# An antibody Fv against the PB1 domain of the Dictyostelium NADPH oxidase activator

A lone lysine stands out in this site on the PB1 domain of the Dictyostelium discoideum NADPH oxidase activator, surrounded by acidic and nonpolar residues. Nothing here is measured in a lab: the structures are predicted, and each outcome is a computed judgment of the interface.

Target: KITLKVFYKDRRLIQIPVPCNLSTFIQKIELKFEITISDKFSLSFQLDGEENEINSQVQLDKMICMEINEINVKDI

Starting Fv: VH: QVHLQQSGAELMKPGASVKISCKATGYTGTRYIMEWVKQRPGHGLEWLGEIMMIVGYVHYNEKFKGKATFTTDTSSNTAYMQLSSLTSEDSAVYYCSRGLGTNGMDYWGQGTSVTVSS VL: DIVMTQATPSIPVTPGESVSISCRSNKSLHHPIRRKKLYWFLQRPGQSPRLLIFRLSNRASGVPDRFSGSGSGTAFTLRISRVEAADVGIYFCLQTFNDQPTFGAGTKLELK

A model of the two together, with the target as the first chain:
Amino acid sequence: KITLKVFYKDRRLIQIPVPCNLSTFIQKIELKFEITISDKFSLSFQLDGEENEINSQVQLDKMICMEINEINVKDI
Amino acid sequence: QVHLQQSGAELMKPGASVKISCKATGYTGTRYIMEWVKQRPGHGLEWLGEIMMIVGYVHYNEKFKGKATFTTDTSSNTAYMQLSSLTSEDSAVYYCSRGLGTNGMDYWGQGTSVTVSS
Amino acid sequence: DIVMTQATPSIPVTPGESVSISCRSNKSLHHPIRRKKLYWFLQRPGQSPRLLIFRLSNRASGVPDRFSGSGSGTAFTLRISRVEAADVGIYFCLQTFNDQPTFGAGTKLELK
Repeated sequence: KITLKVFYKDRRLIQIPVPCNLSTFIQKIELKFEITISDKFSLSFQLDGEENEINSQVQLDKMICMEINEINVKDI
Repeated sequence: QVHLQQSGAELMKPGASVKISCKATGYTGTRYIMEWVKQRPGHGLEWLGEIMMIVGYVHYNEKFKGKATFTTDTSSNTAYMQLSSLTSEDSAVYYCSRGLGTNGMDYWGQGTSVTVSS
Repeated sequence: DIVMTQATPSIPVTPGESVSISCRSNKSLHHPIRRKKLYWFLQRPGQSPRLLIFRLSNRASGVPDRFSGSGSGTAFTLRISRVEAADVGIYFCLQTFNDQPTFGAGTKLELK
């Protein structure tokens, strides 16, 4: 289990299993912020000064393996 | 200074398998990704895939699934790529390179030439 | 699949000239978050590729400021001001916009 700092208007903490499938990850954010993630939202992390979108299992796995624990959620 | 040292040239028969090594030195961290790239004359560069060295997570180019297999030996900080069922299409220079997520393949091995005789 | 096209396979140059090398994608790479997923490499004769530009416009360590990258959407450019003899070789673009990175076929820069 790992703890993520998720920002959507404010910062909240979620715990996710390791490994974590993308749908479980999305669901935990949806529950914590009481939102429905759709194509009007983006989820991302920062790596080397560049914002990287979490839109696939590969990107989620890379985030976890790189031990990145801060995630931004934005209305598009 | 990061340095990537690859194994030497290979002359292979069709249908055989070959295993290429890439030993990393000078790394100061434990988390990194090794990329594998193929270069044939007239076909440019092709990304074959990547492996996370400590965790062993692999992500292949779909075109090369079943052809290439990536493994690691963490005790020697060495990445391996095995090519199976060799054909003339596999004759190429193969490179290992530091991961895309660390400022974009900024260190490359010297290349390993694989020649598959017809 | 995202296909990267470098339509010009070879560009003859005279030292001191400025040159632009083009790279085009078959799909738009413009995105609020992923827009910086374009890279440029130089491979000199007999050498491994060398990173020149990462994430669209950032110069790699040791790369002179006469190299610059730009572009958006489907069109990307590497500009080399005041070309030197050491700049000869093959230039490749690379996209990492999706989970399947692809290179352009290369553009050879050669002295006249």

Numbering runs sequentially along each chain. HC and LC mark the antibody's heavy and light chains, and unprefixed residues belong to the target.

At the start, that lysine, Lys62, forms a salt bridge with HC Glu50. HC CDR-H2 covers the helix around it, while LC CDR-L1 meets the strand residues Asn52 and Glu53.

## The light chain loops and CDR-H1

If LC p.Asp99Lys is tested, it should come out behind the starting design. In CDR-L3, LC Asp99 hydrogen-bonds to Ser56 and rests against Val58, whereas the lysine variant cannot be placed reliably. Replacing a short acceptor with a long cation plausibly costs that bond.

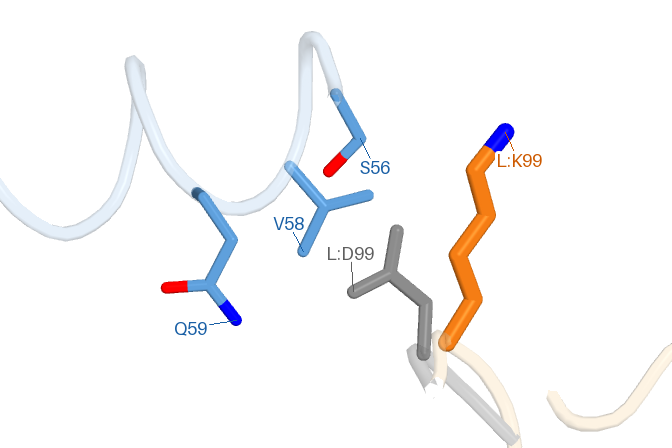
LC p.Asp99Lys, laid onto the earlier pose near Ser56, Val58 and Gln59, with the old side chain gray, the new one orange and target residues blue. In every panel, a dashed line is a polar contact in that particular model; the discussion ignores those that don't recur across predictions.

LC p.Leu38Phe, compared with the starting design, is predicted to enhance affinity. Neither side chain at this CDR-L1 position keeps contact with the target, though HC Arg31 gains a hydrogen bond to the Cys65 backbone. The effect seems indirect, perhaps through loop packing. The mutation is carried forward.

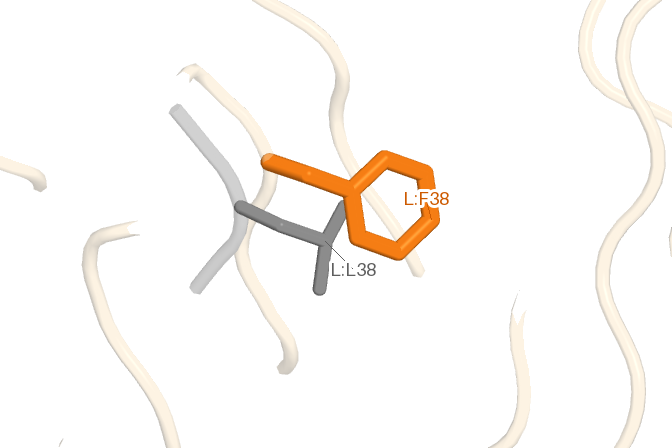
LC p.Leu38Phe, with no target residue near enough to draw.

LC p.Ile33Leu probably impairs binding severely, the prediction says. In CDR-L1, LC Ile33 lies against Glu51 and Glu53, and the leucine variant has no dependable pose. The contacts do not explain so large a response to a shifted methyl group.

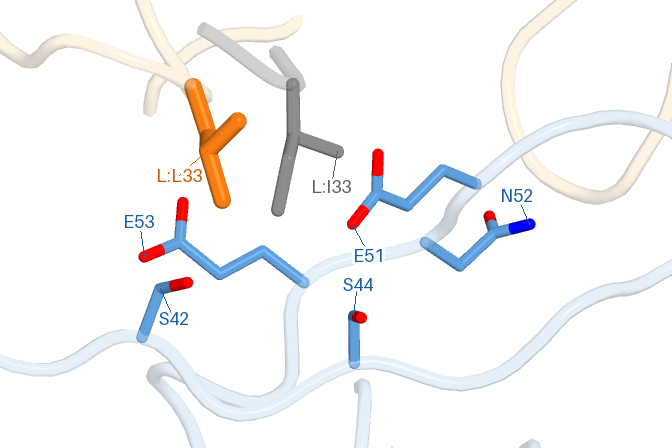
LC p.Ile33Leu beside Ser42, Ser44, Glu51, Asn52 and Glu53.

If HC p.Tyr32His is tested, it should fall far behind the best design so far. This CDR-H1 tyrosine only grazes Met66, yet histidine leaves the docking uncertain. The larger ring may support the loop itself.

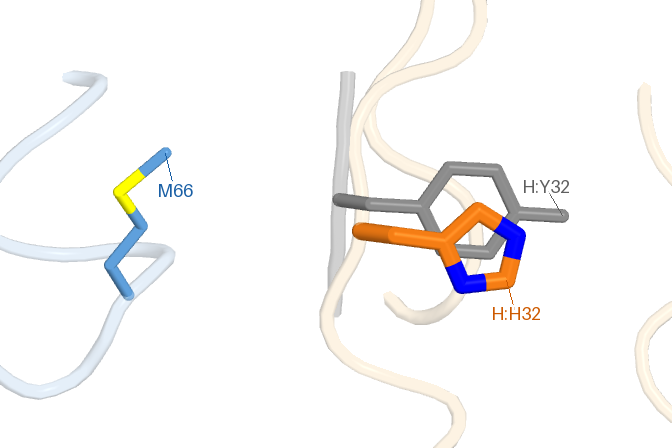
HC p.Tyr32His beside Met66.

LC p.Arg34Lys, compared with the best design so far, is predicted to reduce affinity sharply. In CDR-L1, LC Arg34 lies along Glu53 and forms a salt bridge with it; with lysine, no reliable complex emerges. The charge is unchanged, so the reach and broad hydrogen-bonding face of arginine probably matter.

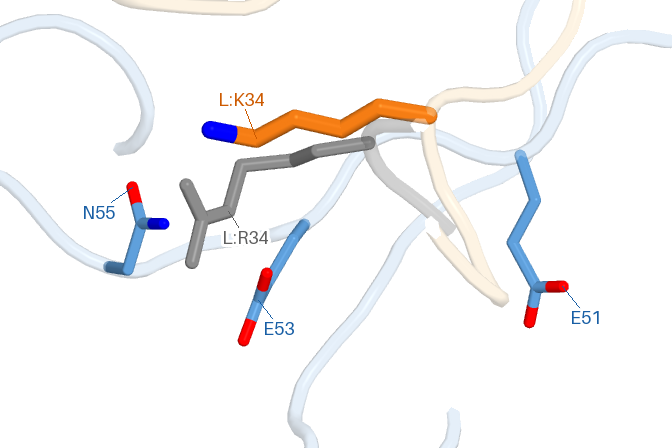
LC p.Arg34Lys near Glu51, Glu53 and Asn55.

## The helix face and the surface around Leu47

HC p.Ile33Thr with HC p.Tyr57Phe probably causes a large drop in predicted binding. Beforehand, HC Ile33 in CDR-H1 leans on Lys62 and HC Tyr57 in CDR-H2 just brushes Asp61. Afterwards the pose is unresolved. Threonine offers the lysine's hydrocarbon stem less nonpolar cover, but this variant cannot separate the two mutations.

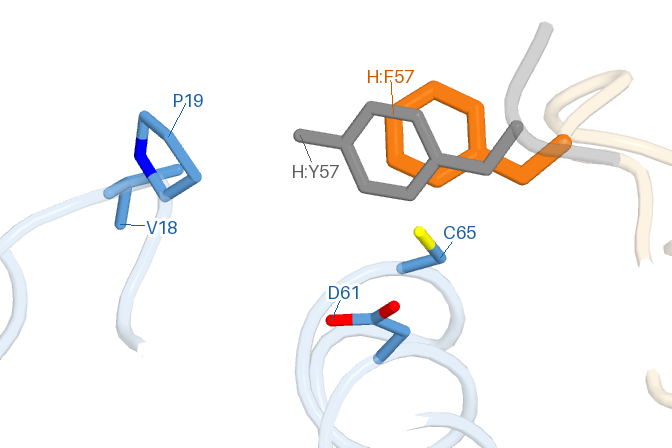
HC p.Tyr57Phe near Val18, Pro19, Asp61 and Cys65.

If HC p.Tyr57Phe with HC p.Gly101Leu is tested, it should come out far ahead of the best design so far. Where tyrosine only brushed Asp61, HC Phe57 settles against Pro19, Asp61 and Ile64. In CDR-H3, glycine hardly reached Leu47, whereas HC Leu101 meets Leu47, Asn52 and Lys62.

Added nonpolar burial seems to outweigh the loss of the bond from HC Arg31 to Cys65 and of a salt bridge from LC Lys37 to Glu50. Neither mutation can take sole credit, and both are kept. Since phenylalanine is compatible with this gain, HC p.Ile33Thr becomes the likelier cause of the previous drop.

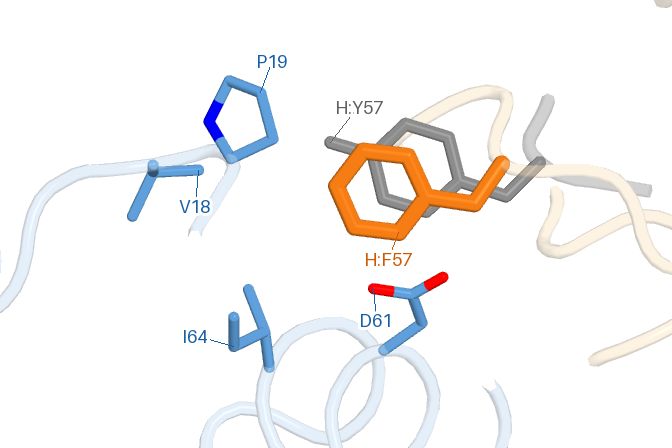
HC p.Tyr57Phe among Val18, Pro19, Asp61 and Ile64.

HC p.Arg31Lys with LC p.Arg55Gly, compared with the best design so far, is predicted to reduce affinity. In CDR-H1, HC Arg31 touches Glu67, and the lysine adds a salt bridge there and contact with Met66. In CDR-L2, however, glycine gives up the contact of LC Arg55 with Glu50, and HC Phe57 also leaves Ile64. Removing a cation beside the acidic strand is a plausible cause, though it is not isolated.

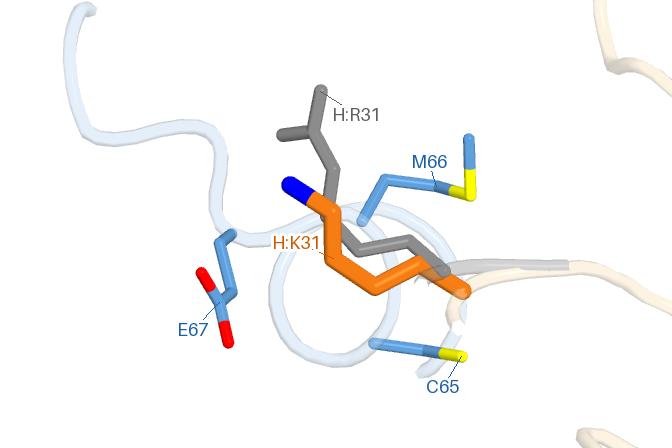
HC p.Arg31Lys beside Cys65, Met66 and Glu67.

## The acidic strand and the rim of the site

On this newer background, LC p.Ile33Leu probably makes no real difference to predicted binding. Leucine keeps the contacts with Glu51 and Glu53, while HC Ile33 gains Met66 and LC Lys37 loses its hydrogen bond to Asn52. The improved heavy chain may now hold the pose well enough to tolerate the swap. Isoleucine stays.

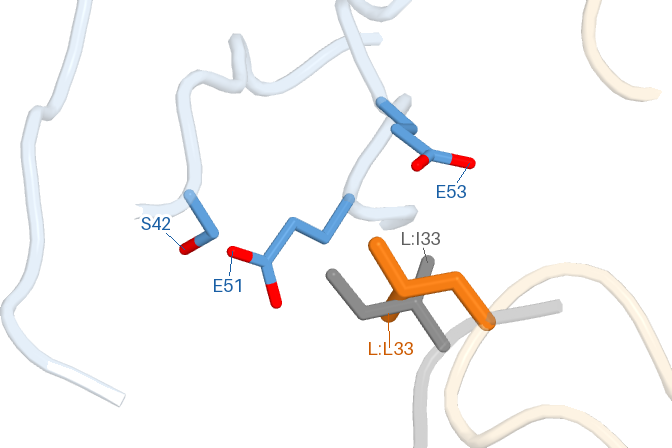
LC p.Ile33Leu near Ser42, Glu51 and Glu53.

If HC p.Thr30Arg is tested, it should finish ahead of the best design so far. The CDR-H1 threonine has no lasting target contact, but arginine reaches Leu47 and Met66 and forms a salt bridge with Asp48. Its long stem and charged tip appear well matched to a nonpolar patch edged by an acid. It is carried forward.

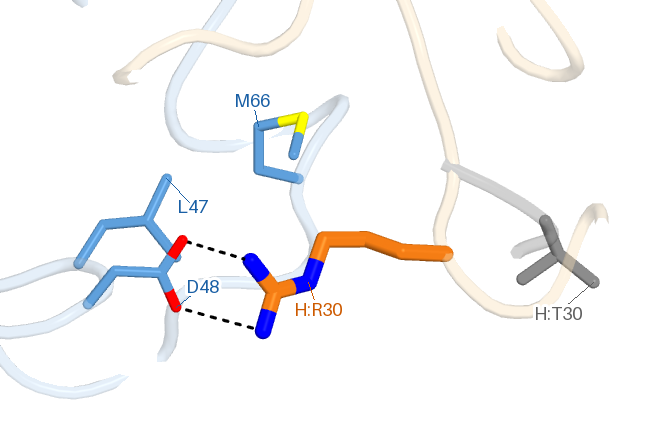
HC p.Thr30Arg with Leu47, Asp48 and Met66.

HC p.Ile54Leu, compared with the best design so far, is predicted to lower affinity. Neither residue at this CDR-H2 position engages the target steadily, and the only contact change is that HC Ile33 gains Met66. The contacts leave the loss unexplained.

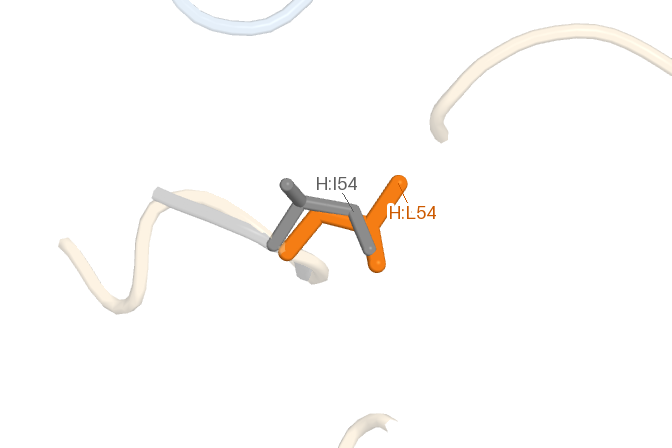
HC p.Ile54Leu, with no target residue within drawing range.

HC p.Ile33Leu with HC p.Thr102Ser probably weakens binding, as modelled. Leucine still touches Lys62. In CDR-H3, serine keeps the hydrogen bond to Asp48 and lies against it, but lacks the threonine's contacts with Leu47 and Glu50.

The neighbors shift too: HC Met52 trades Asp61 for Met66, HC Phe57 gains Lys62 and Cys65, HC Arg30 loses Met66, and HC Arg31 loses Cys65. Either the missing threonine methyl or the reshaped side chain beside Lys62 could be responsible.

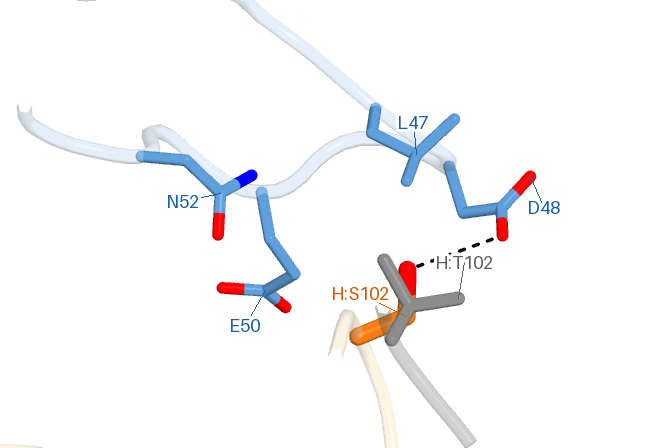
HC p.Thr102Ser near Leu47, Asp48, Glu50 and Asn52.

If LC p.Ile33Leu is tested with HC Arg30 in place, it should come out about level with the best design so far. Isoleucine here touches Glu51, and leucine extends to Glu53 as well, with no evident benefit. Isoleucine is retained.

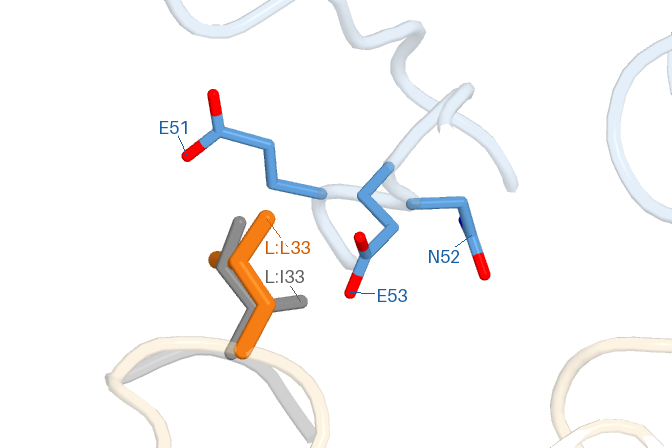
LC p.Ile33Leu beside Glu51, Asn52 and Glu53.

LC p.Arg35Ile, compared with the best design so far, is predicted to roughly preserve affinity. Neither side chain at this CDR-L1 position holds a target contact, which suggests that positive charge matters little unless it reaches a partner. The mutation is not adopted.

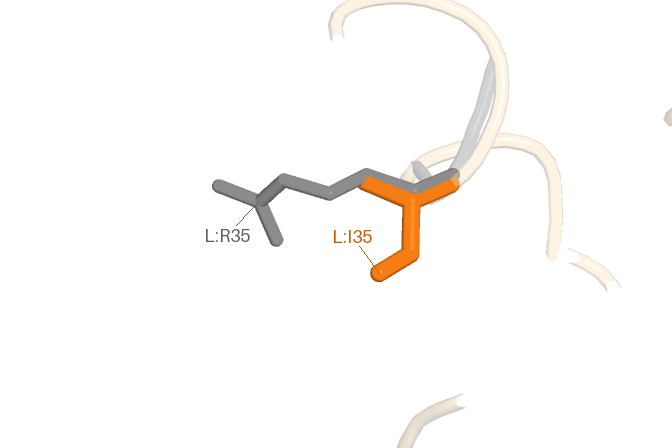
LC p.Arg35Ile, with no target residue close enough to show.

## CDR-H2 at Cys65

HC p.Val55Gly probably impairs binding heavily, by the model's estimate. Valine rests on Cys65, and glycine loses that contact. HC Arg30 also lets go of Asp48 and Met66, while HC Arg31 moves from Cys65 to Met66. The valine may therefore help seat the neighboring loop as well as cover the cysteine.

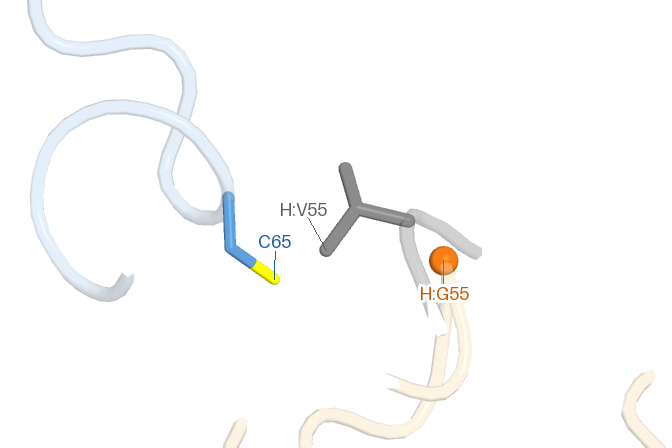
HC p.Val55Gly beside Cys65.

If HC p.Val55Gly with HC p.Leu100Asn is tested, it should land far behind the best design so far. HC position 100, in CDR-H3, has no stable target contact with either residue. Glycine again abandons Cys65, HC Arg30 loses Asp48 and Met66, and HC Phe57 leaves Pro19.

HC Arg31 gains Met66, and LC Arg55 gains hydrogen bonds to Asn52 and the Glu51 backbone, evidently without compensating. The glycine alone causes a large predicted loss, so the asparagine's contribution is unclear.

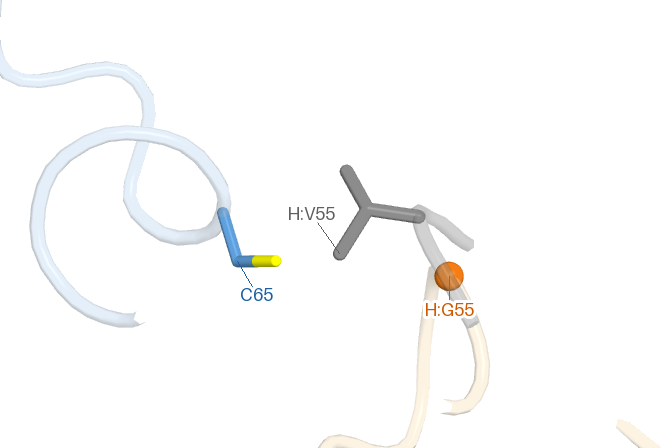
HC p.Val55Gly, from the paired variant, beside Cys65.

## What the target wants

The best design overall carries LC p.Leu38Phe, HC p.Thr30Arg, HC p.Tyr57Phe and HC p.Gly101Leu. It is predicted to bind far better than the start, with a confidently modelled interface.

Final Fv: VH: QVHLQQSGAELMKPGASVKISCKATGYTGRRYIMEWVKQRPGHGLEWLGEIMMIVGFVHYNEKFKGKATFTTDTSSNTAYMQLSSLTSEDSAVYYCSRGLLTNGMDYWGQGTSVTVSS VL: DIVMTQATPSIPVTPGESVSISCRSNKSLHHPIRRKKFYWFLQRPGQSPRLLIFRLSNRASGVPDRFSGSGSGTAFTLRISRVEAADVGIYFCLQTFNDQPTFGAGTKLELK

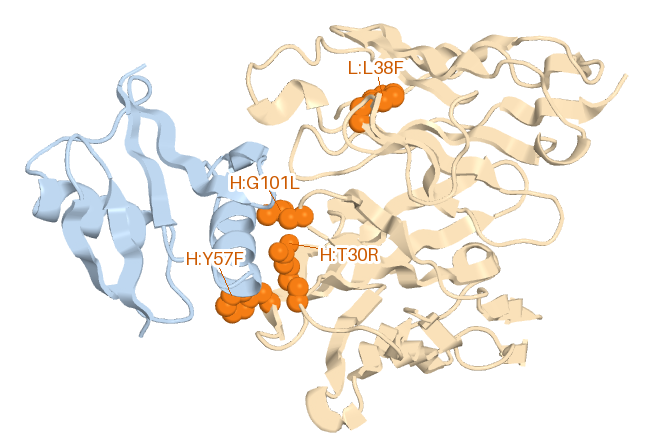
The whole final complex, with the target pale blue, the binder pale orange and side chains that differ from the start as orange spheres.

The predictions favor nonpolar cover over the helix and the adjoining strand. HC Leu101 lies against Phe45, Leu47, Lys62 and Met66, and HC Phe57 against Pro19, Asp61 and Ile64. HC Val55 and HC Met52 cover Cys65, while HC Ile33 flanks Lys62, whose charge is met by HC Glu50.

Around this core, they favor arginines that reach an acid: HC Arg30 to Asp48, HC Arg31 to Glu67, LC Arg34 to Glu53 and LC Arg55 to Glu50. Short polar side chains complete the rim, with HC Thr102 bonding to Asp48 and LC Asp99 to Ser56.

They disfavor glycine at HC 55 and lysine at LC 34 or LC 99. Little or no contact does not make a position free to change, since HC Tyr32, HC Ile54 and LC Phe38 are all preferred over the alternatives tried. LC 35 appears tolerant, while LC 33 accepts leucine only in designs that already carry HC Phe57 and HC Leu101.